# Side-chain swaps in a minibinder against a Ruegeria oxidoreductase

The binder covered a broad surface of an NAD(P)-dependent oxidoreductase from Ruegeria. This surface included a helix bearing a tryptophan and a glutamine, a loop with charged and polar side chains, and a hydrophobic stretch of phenylalanine, methionine and proline. The binder was a 67-residue miniprotein with three helices. All structures and binding effects were computed rather than measured.

Target sequence: MDCLVGYTGFVGGNLVRQHKFSGLFNSSNIDQVAEHDCDMLVVSAVPATMWLANQNPDADRANILGLFERLRHVRADHVALISTIAVYRDPSGGVTEDSDDFETELAYGRHRREFETLIADCFPRHSILRLPALFGHDLKKNFLFDCMNPVPSFLKPEKYDALYTATEAAERHIVEQGFSWDETARMWRCNRAEIAASGTGEHLREICETAGITALAFTHADSMFQFYDLSRLWRDIMTARENGLSFLNLATRPLRAGDIYQSLTGAPFNHREAPQITQDMRSRFSQLWGRQDGYLLGRDDILSGIREFTGINQ

Starting binder sequence: MTEEELEEAMESFRERREEARNEGALRAFLLELSQMLQFIRDDDEEIQEKAEAFLIATFEDVLAELK

This is the structural model for those sequences.
């Protein structure tokens, strides 16, 4: 019996598309997991709520410890824990599974590392899989989402005014229809449903891109992202189990944000006002994926997967 | 997250924003905001939209101050 905890989350939802689990659990029924003998237990229930964790560290830790208490008595032949690159203090330096240079200050990474330790100590047969940046079904955030959805979700008044002014008079009605003033946020909010209903989404996208006022404002062009395709996850979990890997960095080759954007759109992306983020964890096990460079997947395969996922210029 | 948790997180950010008094502190805060904008996700669409709007506004305010 293969069991999944966290099937309603982003990662868990992608796993149910890849493998038929006999038991599906979330916060509403998690106590029922202990009623079963699991062959594989996949734990994907740790929330990916970095800002909540870092702003409310005591609440985040209590939640994680509470989750562990619900899981500690479960009978499983193997436990796979979905973890994160954020456990590393410096994810930019080529760290491998051998590194013990973990995050000790920011609560998100510190608490997820604590959870890794609890799982590893409690379940002798385990695989802990550290994910980098992600794409997959129901993607709602990150640079790749912004490439797919360049119309800003929210605009401050001065940005809306700039967009309006930069728009040709004959087309300004598209901007007016595309955004509504949100009194609570004190910002202009994108009218996604109205744009879909009127069929003006592509036109509004072109207006935003021409004005240089897009959702991409938050990403530095020289940022290096390790994008992992969640459609690979069940297979990679099984590879880790079959090879006895206790820890695995799901390390894809880092790609420059500007190069990703150009590959998808044919256009340059040169924004450098945002902070630069660099992800470069590596895996000592890359040979299991046929590679010697510390990465499970290379540039061309990553870009091919991104193009297939996004459908941009296909 | 609950709406109460979101409100507490936003207030904590506002306090930290007010405490960032020099360029180095503002750049560190901007980096944290950029990372959060890459990874913020909540299954409740109303919570997600409120969090996103807040983070976007805060990011742009800090960036404007650095200019």
């Amino acid at each position: 019996m293969d069991c999944l905890v966290g099937y309603t989350g982003f990662v868990g939802g992608n796993l149910v598309r890849q493998h038929k689990f006999s038991g599906l659990f979330n916060s509403s029924n998690i106590d029922q997991v202990a009623e079963h003998d699991c062959d594989m237990l996949v734990v994907s229930a740790v929330p990916a709520t970095m800002w909540l964790a870092n702003q409310n560290p005591d609440a985040d830790r209590a939640n994680i410890l509470g989750l562990f208490e619900r899981l500690r008595h479960v009978r499983a032949d193997h436990v796979a824990l979905i973890s994160t690159i954020a456990v590393y203090r410096d994810p930019s330096g080529g760290v491998t599974e051998d590194s013990d240079d973990f995050e000790t200050e920011l609560a998100y990474g510190r608490h997820r590392r604590e959870f890794e330790t609890l799982i590893a100590d409690c379940f002798p047969r385990h695989s802990i899989l550290r994910l980098p940046a992600l794409f997959g079904h129901d993607l709602k955030k990150n640079f790749l989402f912004d490439c797919m959805n360049p119309v800003p979700s929210f605009l401050k008044p001065e940005k809306y005014d700039a967009l309006y002014t930069a728009t040709e008079a004959a087309e300004r009605h598209i901007v007016e229809q595309g955004f509504s003033w949100d009194e609570t946020a004190r910002m202009w909010r994108c009218n996604r449903a109205e744009i879909a209903a009127s069929g003006t989404g592509e036109h509004l996208r072109e207006i935003c891109e021409t004005a240089g006022i897009t959702a991409l404002a938050f990403t530095h062009a020289d940022s290096m992202f390790q994008f992992y395709d969640l459609s690979r996850l069940w297979r990679d979990i099984m590879t880790a189990r079959e090879n006895g890997l206790s820890f695995l960095n799901l390390a894809t080759r880092p790609l420059r944000a500007g190069d990703i954007y150009q590959s998808l759109t044919g256009a340059p992306f040169n924004h450098r006002e945002a902070p630069q983020i660099t992800q470069d964890m590596r895996s000592r096990f890359s040979q299991l994926w046929g590679r010697q460079d510390g990465y499970l997947l290379g540039r061309d395969d990553i870009l091919s997967g991104i193009r297939e996922f996004t459908g941009i210029n296909q | 997250m609950t709406e109460e948790e979101l409100e507490e997180a936003m207030e904590s950010f506002r306090e930290r924003r007010e405490e960032a008094r020099n360029e180095g502190a503002l750049r560190a805060f901007l980096l944290e905001l950029s990372q959060m904008l890459q990874f913020i996700r909540d299954d409740d669409e109303e919570i997600q939209e409120k969090a996103e709007a807040f983070l976007i506004a805060t990011f742009e305010d800090v960036l404007a101050e650095l200019k």

In the starting model, all three binder helices touched target Trp51. Helices 2 and 3 also lay against target Phe218 and Pro275, and the loop joining them reached target Asp138 and Lys141. Each candidate was made from, and compared with, the current lead, which was initially the starting design.

## M10Q + M36D

With M10Q + M36D, the binder was predicted to grip the target better. Both methionines, in helices 1 and 2, had rested on target Trp51, and their replacements did too. Binder Asp36 added a hydrogen bond to that tryptophan's backbone. Elsewhere, the backbone of binder Arg41 bonded to target Thr49, and binder Ile40 left target Trp51. The short aspartate may have anchored helix 2, although neither swap was tested alone. This candidate became the current lead.

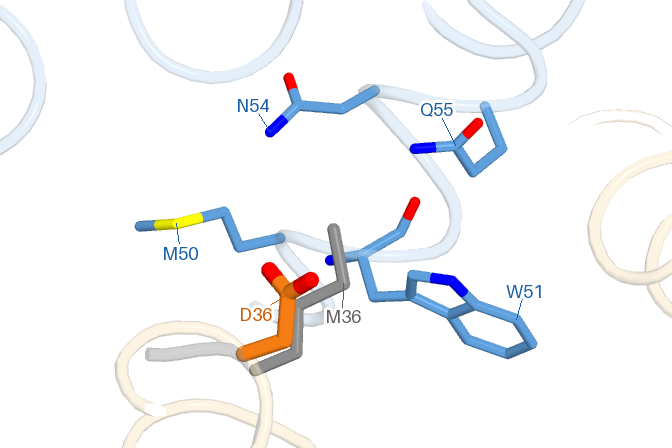
M36D beside target Met50, Trp51, Asn54 and Gln55, with the old side chain gray, the new one orange and target residues blue. Dashes in these pictures mark polar contacts in a single prediction; a bond that most other predictions lack is treated as absent in the text.

## R41K + A57V

In predicted binding, R41K + A57V made the binder far inferior to the current lead. In the binder's loop, Arg41 had formed a salt bridge with target Asp138 and a hydrogen bond to its backbone. Lys41 lost both but kept the contacts with target Phe10 and Thr49. In helix 3, Val57 touched target Met187, as alanine had. The branched valine may have fitted poorly there or weakened the helix, but the contacts did not establish the cause. Neither swap was kept.

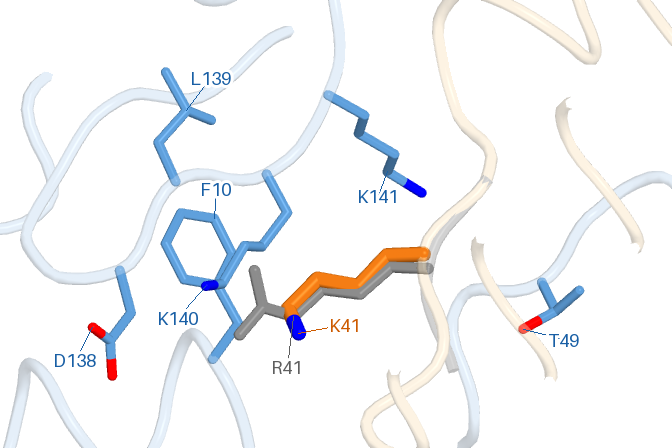
R41K with target Phe10, Thr49 and Asp138 through Lys141.

## Q38D + I40D

Against the current lead, Q38D + I40D lost on predicted binding. Gln38 in helix 2 had lain against target Asn142 and Phe225 and hydrogen-bonded to target Thr219 and the Phe143 backbone. Asp38 held no lasting contact. Binder Ile40 had leaned on target Lys141, which Asp40 only grazed. Binder Gln10, Arg16 and Phe39 also lost contacts. Aspartate at position 38 probably lacked glutamine's reach and hydrogen-bond donor, though either swap could have contributed. The current lead stood.

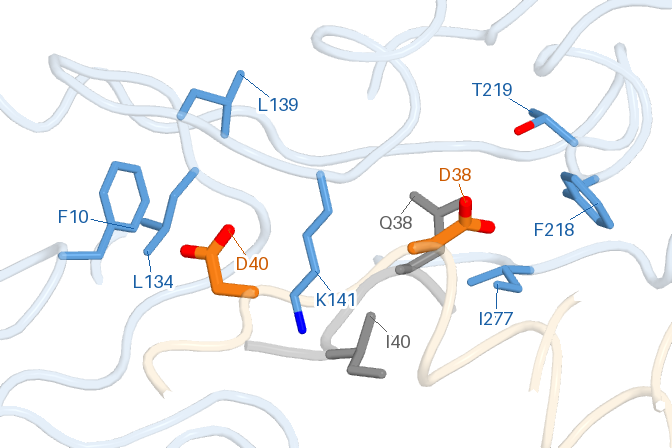
Q38D + I40D among target residues including Lys141, Phe218, Thr219 and Ile277.

## L30V + L63S

The computed consequence of L30V + L63S was greatly weakened binding. Val30 in helix 2 still met target Pro275, as leucine had. Leu63 in helix 3 had only brushed target Glu273, and Ser63 made no stable contact. Binder Ala57 also parted from target Met187. These small changes did not explain so large a loss; the leucines may have supported the binder's own fold. The candidate was dropped.

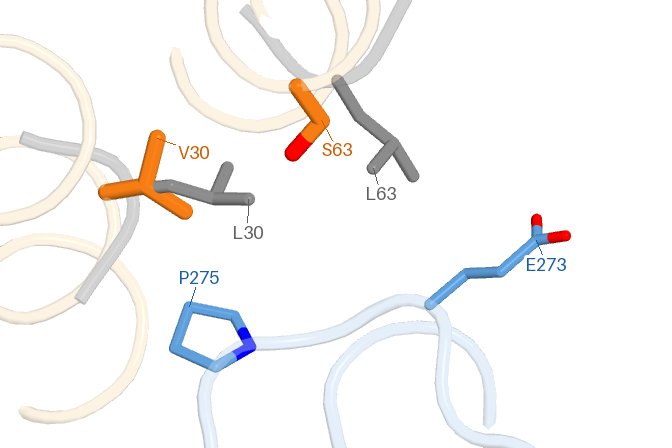
L30V + L63S near target Glu273 and Pro275.

## I56W + L63N

Comparing I56W + L63N with the current lead gave the lead a large advantage in predicted binding. Ile56 in helix 3 had nestled among target Phe154, Met187 and Phe218, while binder Leu63 had skimmed target Glu273. The candidate could not be placed reliably on the target, so its contacts were unknown. Tryptophan may have been too bulky for the hydrophobic patch, or another polar residue at position 63 may have unsettled the fold. Both swaps were discarded.

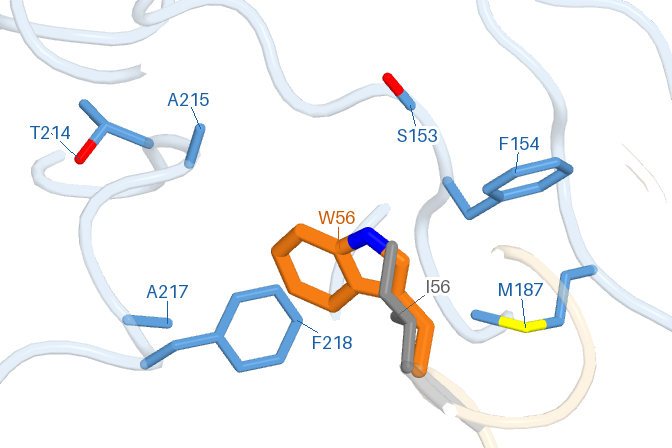
I56W with target residues including Phe154, Met187 and Phe218.

## E52M + F54I

With E52M + F54I, the binder was expected to grip the target worse. Glu52 in helix 3 had formed a salt bridge with target Lys141 and a hydrogen bond to target Ser153. Met52 instead packed against target Lys141 and Phe154, and binder Asp36 took over the salt bridge. Binder Phe54 had pressed on target Trp51, which Ile54 scarcely reached. Binder Leu6 and Gln10 also left that tryptophan, although Met1 gained contact. Thinner packing around the ring plausibly contributed. The current lead was retained.

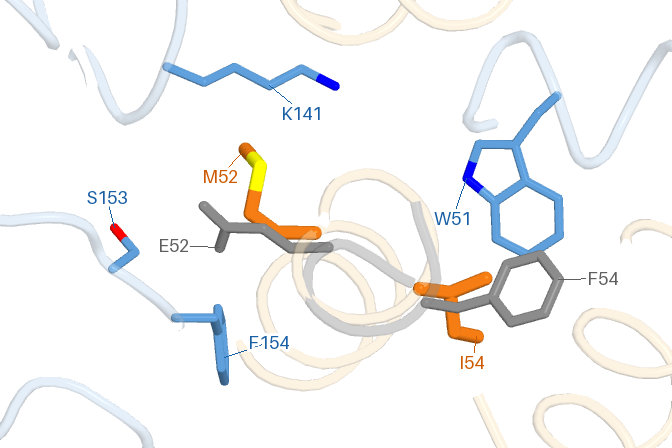
E52M + F54I with target Trp51, Lys141, Ser153 and Phe154.

## R16H + E32L

In modelled binding, R16H + E32L left the binder inferior to the current lead. Arg16 in helix 1 and Glu32 in helix 2 had each hydrogen-bonded to target Gln55. The shorter His16 hardly touched it, and the nonpolar Leu32 lay against target Leu106 instead. Depriving the glutamine of these polar partners probably cost more than the hydrophobic contact returned. Neither swap was carried forward.

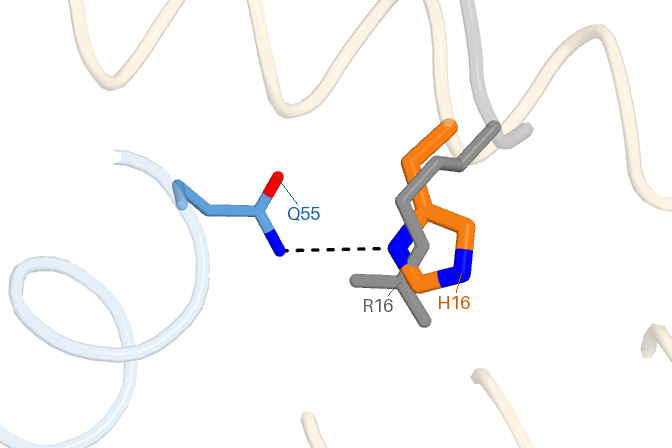
R16H beside target Gln55.

## F13H + Q35M

Against the current lead, F13H + Q35M roughly tied on predicted binding. His13 in helix 1 kept phenylalanine's contacts with target Trp51 and Gln55. Met35 in helix 2 kept glutamine's contact with target Ile277 and added target Met50. Both positions appeared to accept a change in polarity when packing was maintained. The current lead was unchanged.

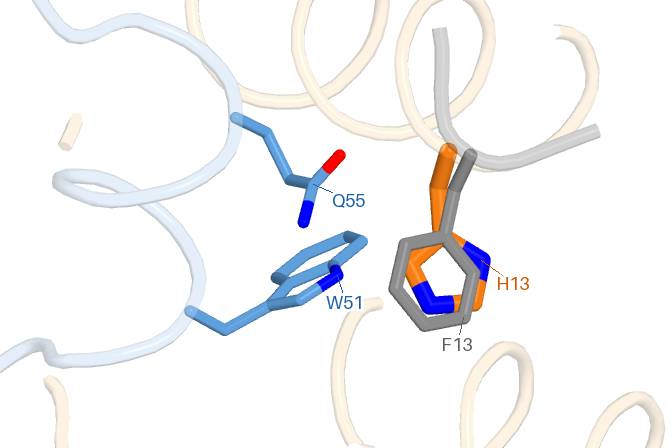
F13H beside target Trp51 and Gln55.

## R41N

The predicted consequence of R41N was essentially preserved binding. Binder Asn41 still bonded to target Thr49 through its backbone, but lost arginine's contact with target Phe10 and both links to target Asp138. This single swap suggested that the salt bridge was dispensable, making its loss an unlikely sole explanation for the R41K + A57V result. The current lead kept Arg41.

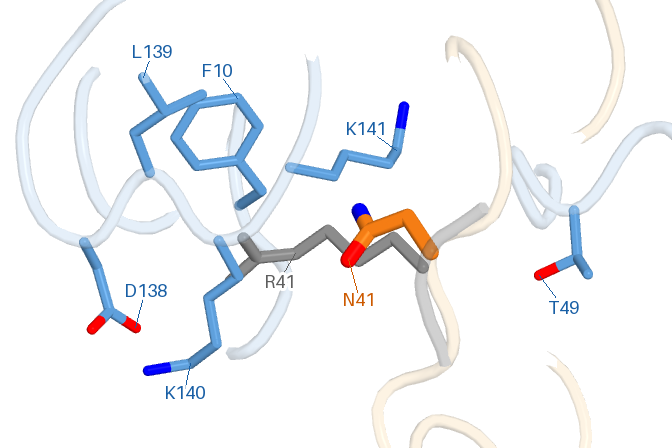
R41N with target Phe10, Thr49 and Asp138 through Lys141.

## F13Y + A51W

F13Y + A51W versus the current lead was about even in computed binding. Binder Tyr13 stayed on target Gln55 but lost phenylalanine's contact with target Trp51. The new tryptophan in helix 3 touched target Trp51, as alanine had. Binder Leu6 and Gln10 lost contact with that residue, and binder Arg16 lost its bond to target Gln55. The added bulk seemed merely to redistribute packing, and the swaps were not adopted.

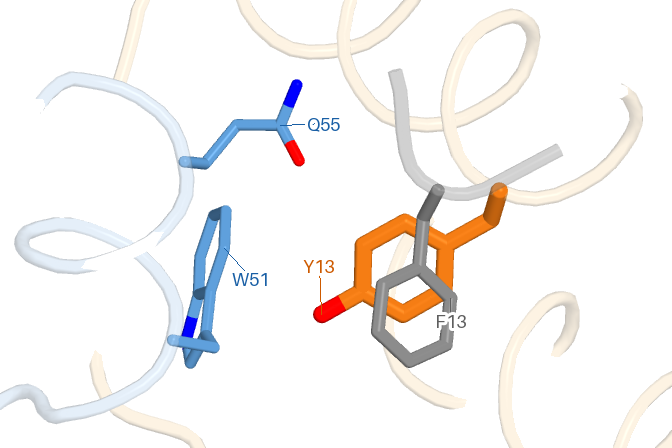
F13Y beside target Trp51 and Gln55.

## A51S

With A51S, the binder was predicted to hold the target more tightly. Binder Ala51 had simply rested against target Trp51. Serine kept that contact and added a hydrogen bond to the tryptophan, while binder Gln10 moved off it. The hydroxyl probably supplied a polar partner with little added bulk. This candidate became the current lead.

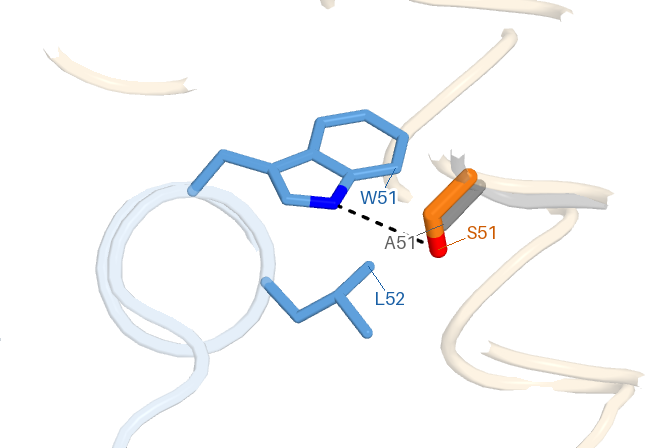
A51S beside target Trp51 and Leu52.

## F39T + K50R

In expected binding, F39T + K50R put the binder on par with the current lead. Phe39 in helix 2 had lain against target Met50, whereas Thr39 only grazed target Met50 and Lys141. Binder position 50 had no persistent target contact with either side chain. Binder Glu32 and Asp36 gained hydrogen bonds to target Gln55 and the Trp51 backbone, respectively, perhaps offsetting the lost packing. Neither swap was kept.

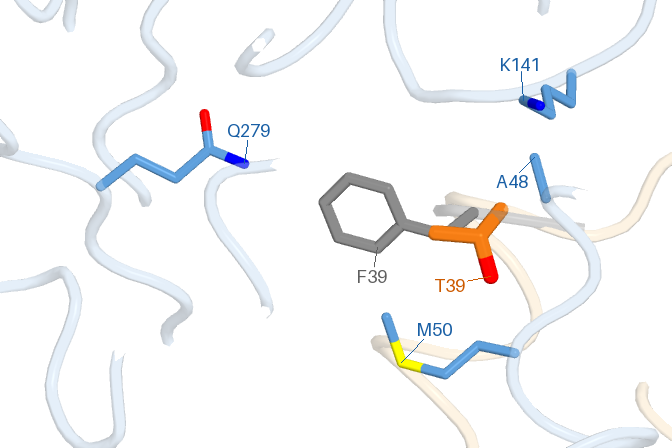
F39T with target Ala48, Met50, Lys141 and Gln279.

## R41Q + F59Y

Against the current lead, R41Q + F59Y won on predicted binding. Binder Arg41 had paired with target Asp138 but also sat near the like charge of target Lys140. Neutral Gln41 gave up the salt bridge and the bond to target Thr49. It hydrogen-bonded to the backbones of target Asp138 and Lys140 and packed against target Phe10, Leu139 and Lys140. In helix 3, Tyr59 kept phenylalanine's contacts with target Phe218, Ala274 and Pro275.

Binder Gln38 also gained contacts with target Asn142, Phe143 and Ile277, while binder Glu52 lost its salt bridge. Because asparagine at position 41 had only tied, glutamine's longer reach may have mattered beyond removing the charge, although Tyr59 could also have contributed. This candidate became the current lead.

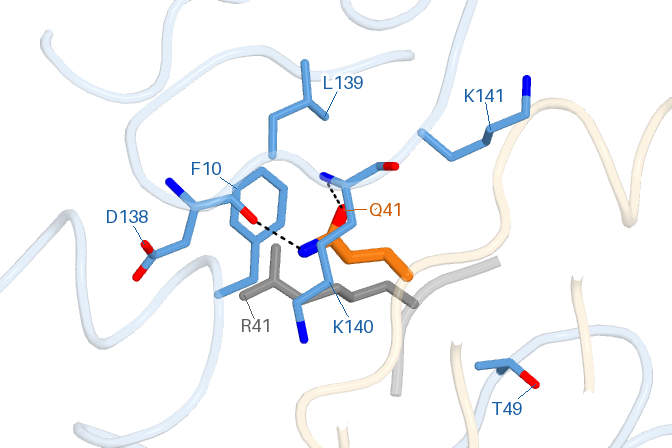
R41Q with target Phe10, Thr49 and Asp138 through Lys141.

## E5N + D61N

E5N + D61N versus the current lead was a near tie in modelled binding. Glu5 in helix 1 had brushed target Asn56, and Asn5 bonded to it through its own backbone. In helix 3, Asn61 replaced aspartate's salt bridge to target Lys156 with a hydrogen bond. Either neither charge mattered much or the effects cancelled. The current lead stood.

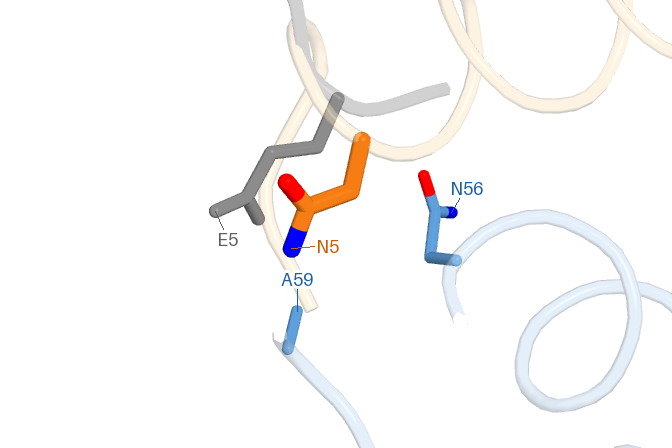
E5N near target Asn56 and Ala59.

## The resulting design and the target's preferences

The best design carried M10Q + M36D + R41Q + A51S + F59Y. It was predicted to bind far better than the starting design, and its interface was modelled with confidence.

Final binder sequence: MTEEELEEAQESFRERREEARNEGALRAFLLELSQDLQFIQDDDEEIQEKSEAFLIATYEDVLAELK

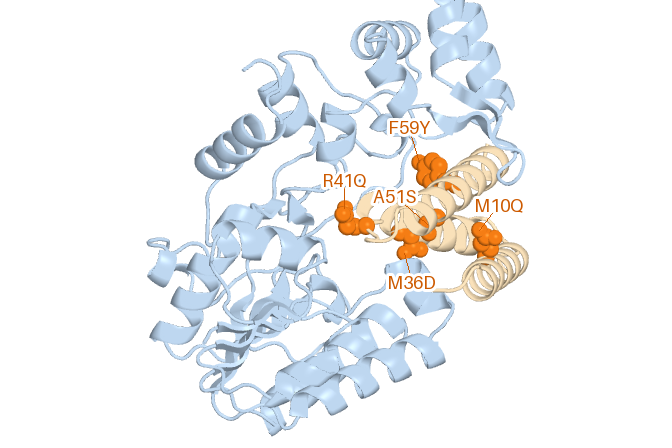
The whole final complex, with the target pale blue, the binder pale orange and the side chains that differ from the start as orange spheres.

The predictions favored surrounding target Trp51 with hydrophobic side chains, such as binder Phe54 and Leu55, together with small polar ones at binder positions 51 and 36. Serine at 51 was the only gain traced to a single swap. Along the target segment from Asp138 to Phe143, they favored glutamines at binder positions 38 and 41, neutral and long enough to bond to the backbone. The target's Phe154, Met187, Phe218 and Pro275 surface was best matched by aliphatic residues at binder positions 30 and 56, alanine at 57 and an aromatic ring at 59. Binder positions 5, 13, 35, 39, 50 and 61 appeared tolerant of the swaps tried.

The changes to avoid all came in pairs, so individual blame remained uncertain. The predictions disfavored aspartates at binder positions 38 and 40, methionine at 52 with isoleucine at 54, and removing the partners of target Gln55 at 16 and 32. They most strongly disfavored lysine at 41 with valine at 57, and a polar replacement for Leu63 combined with either valine at 30 or tryptophan at 56.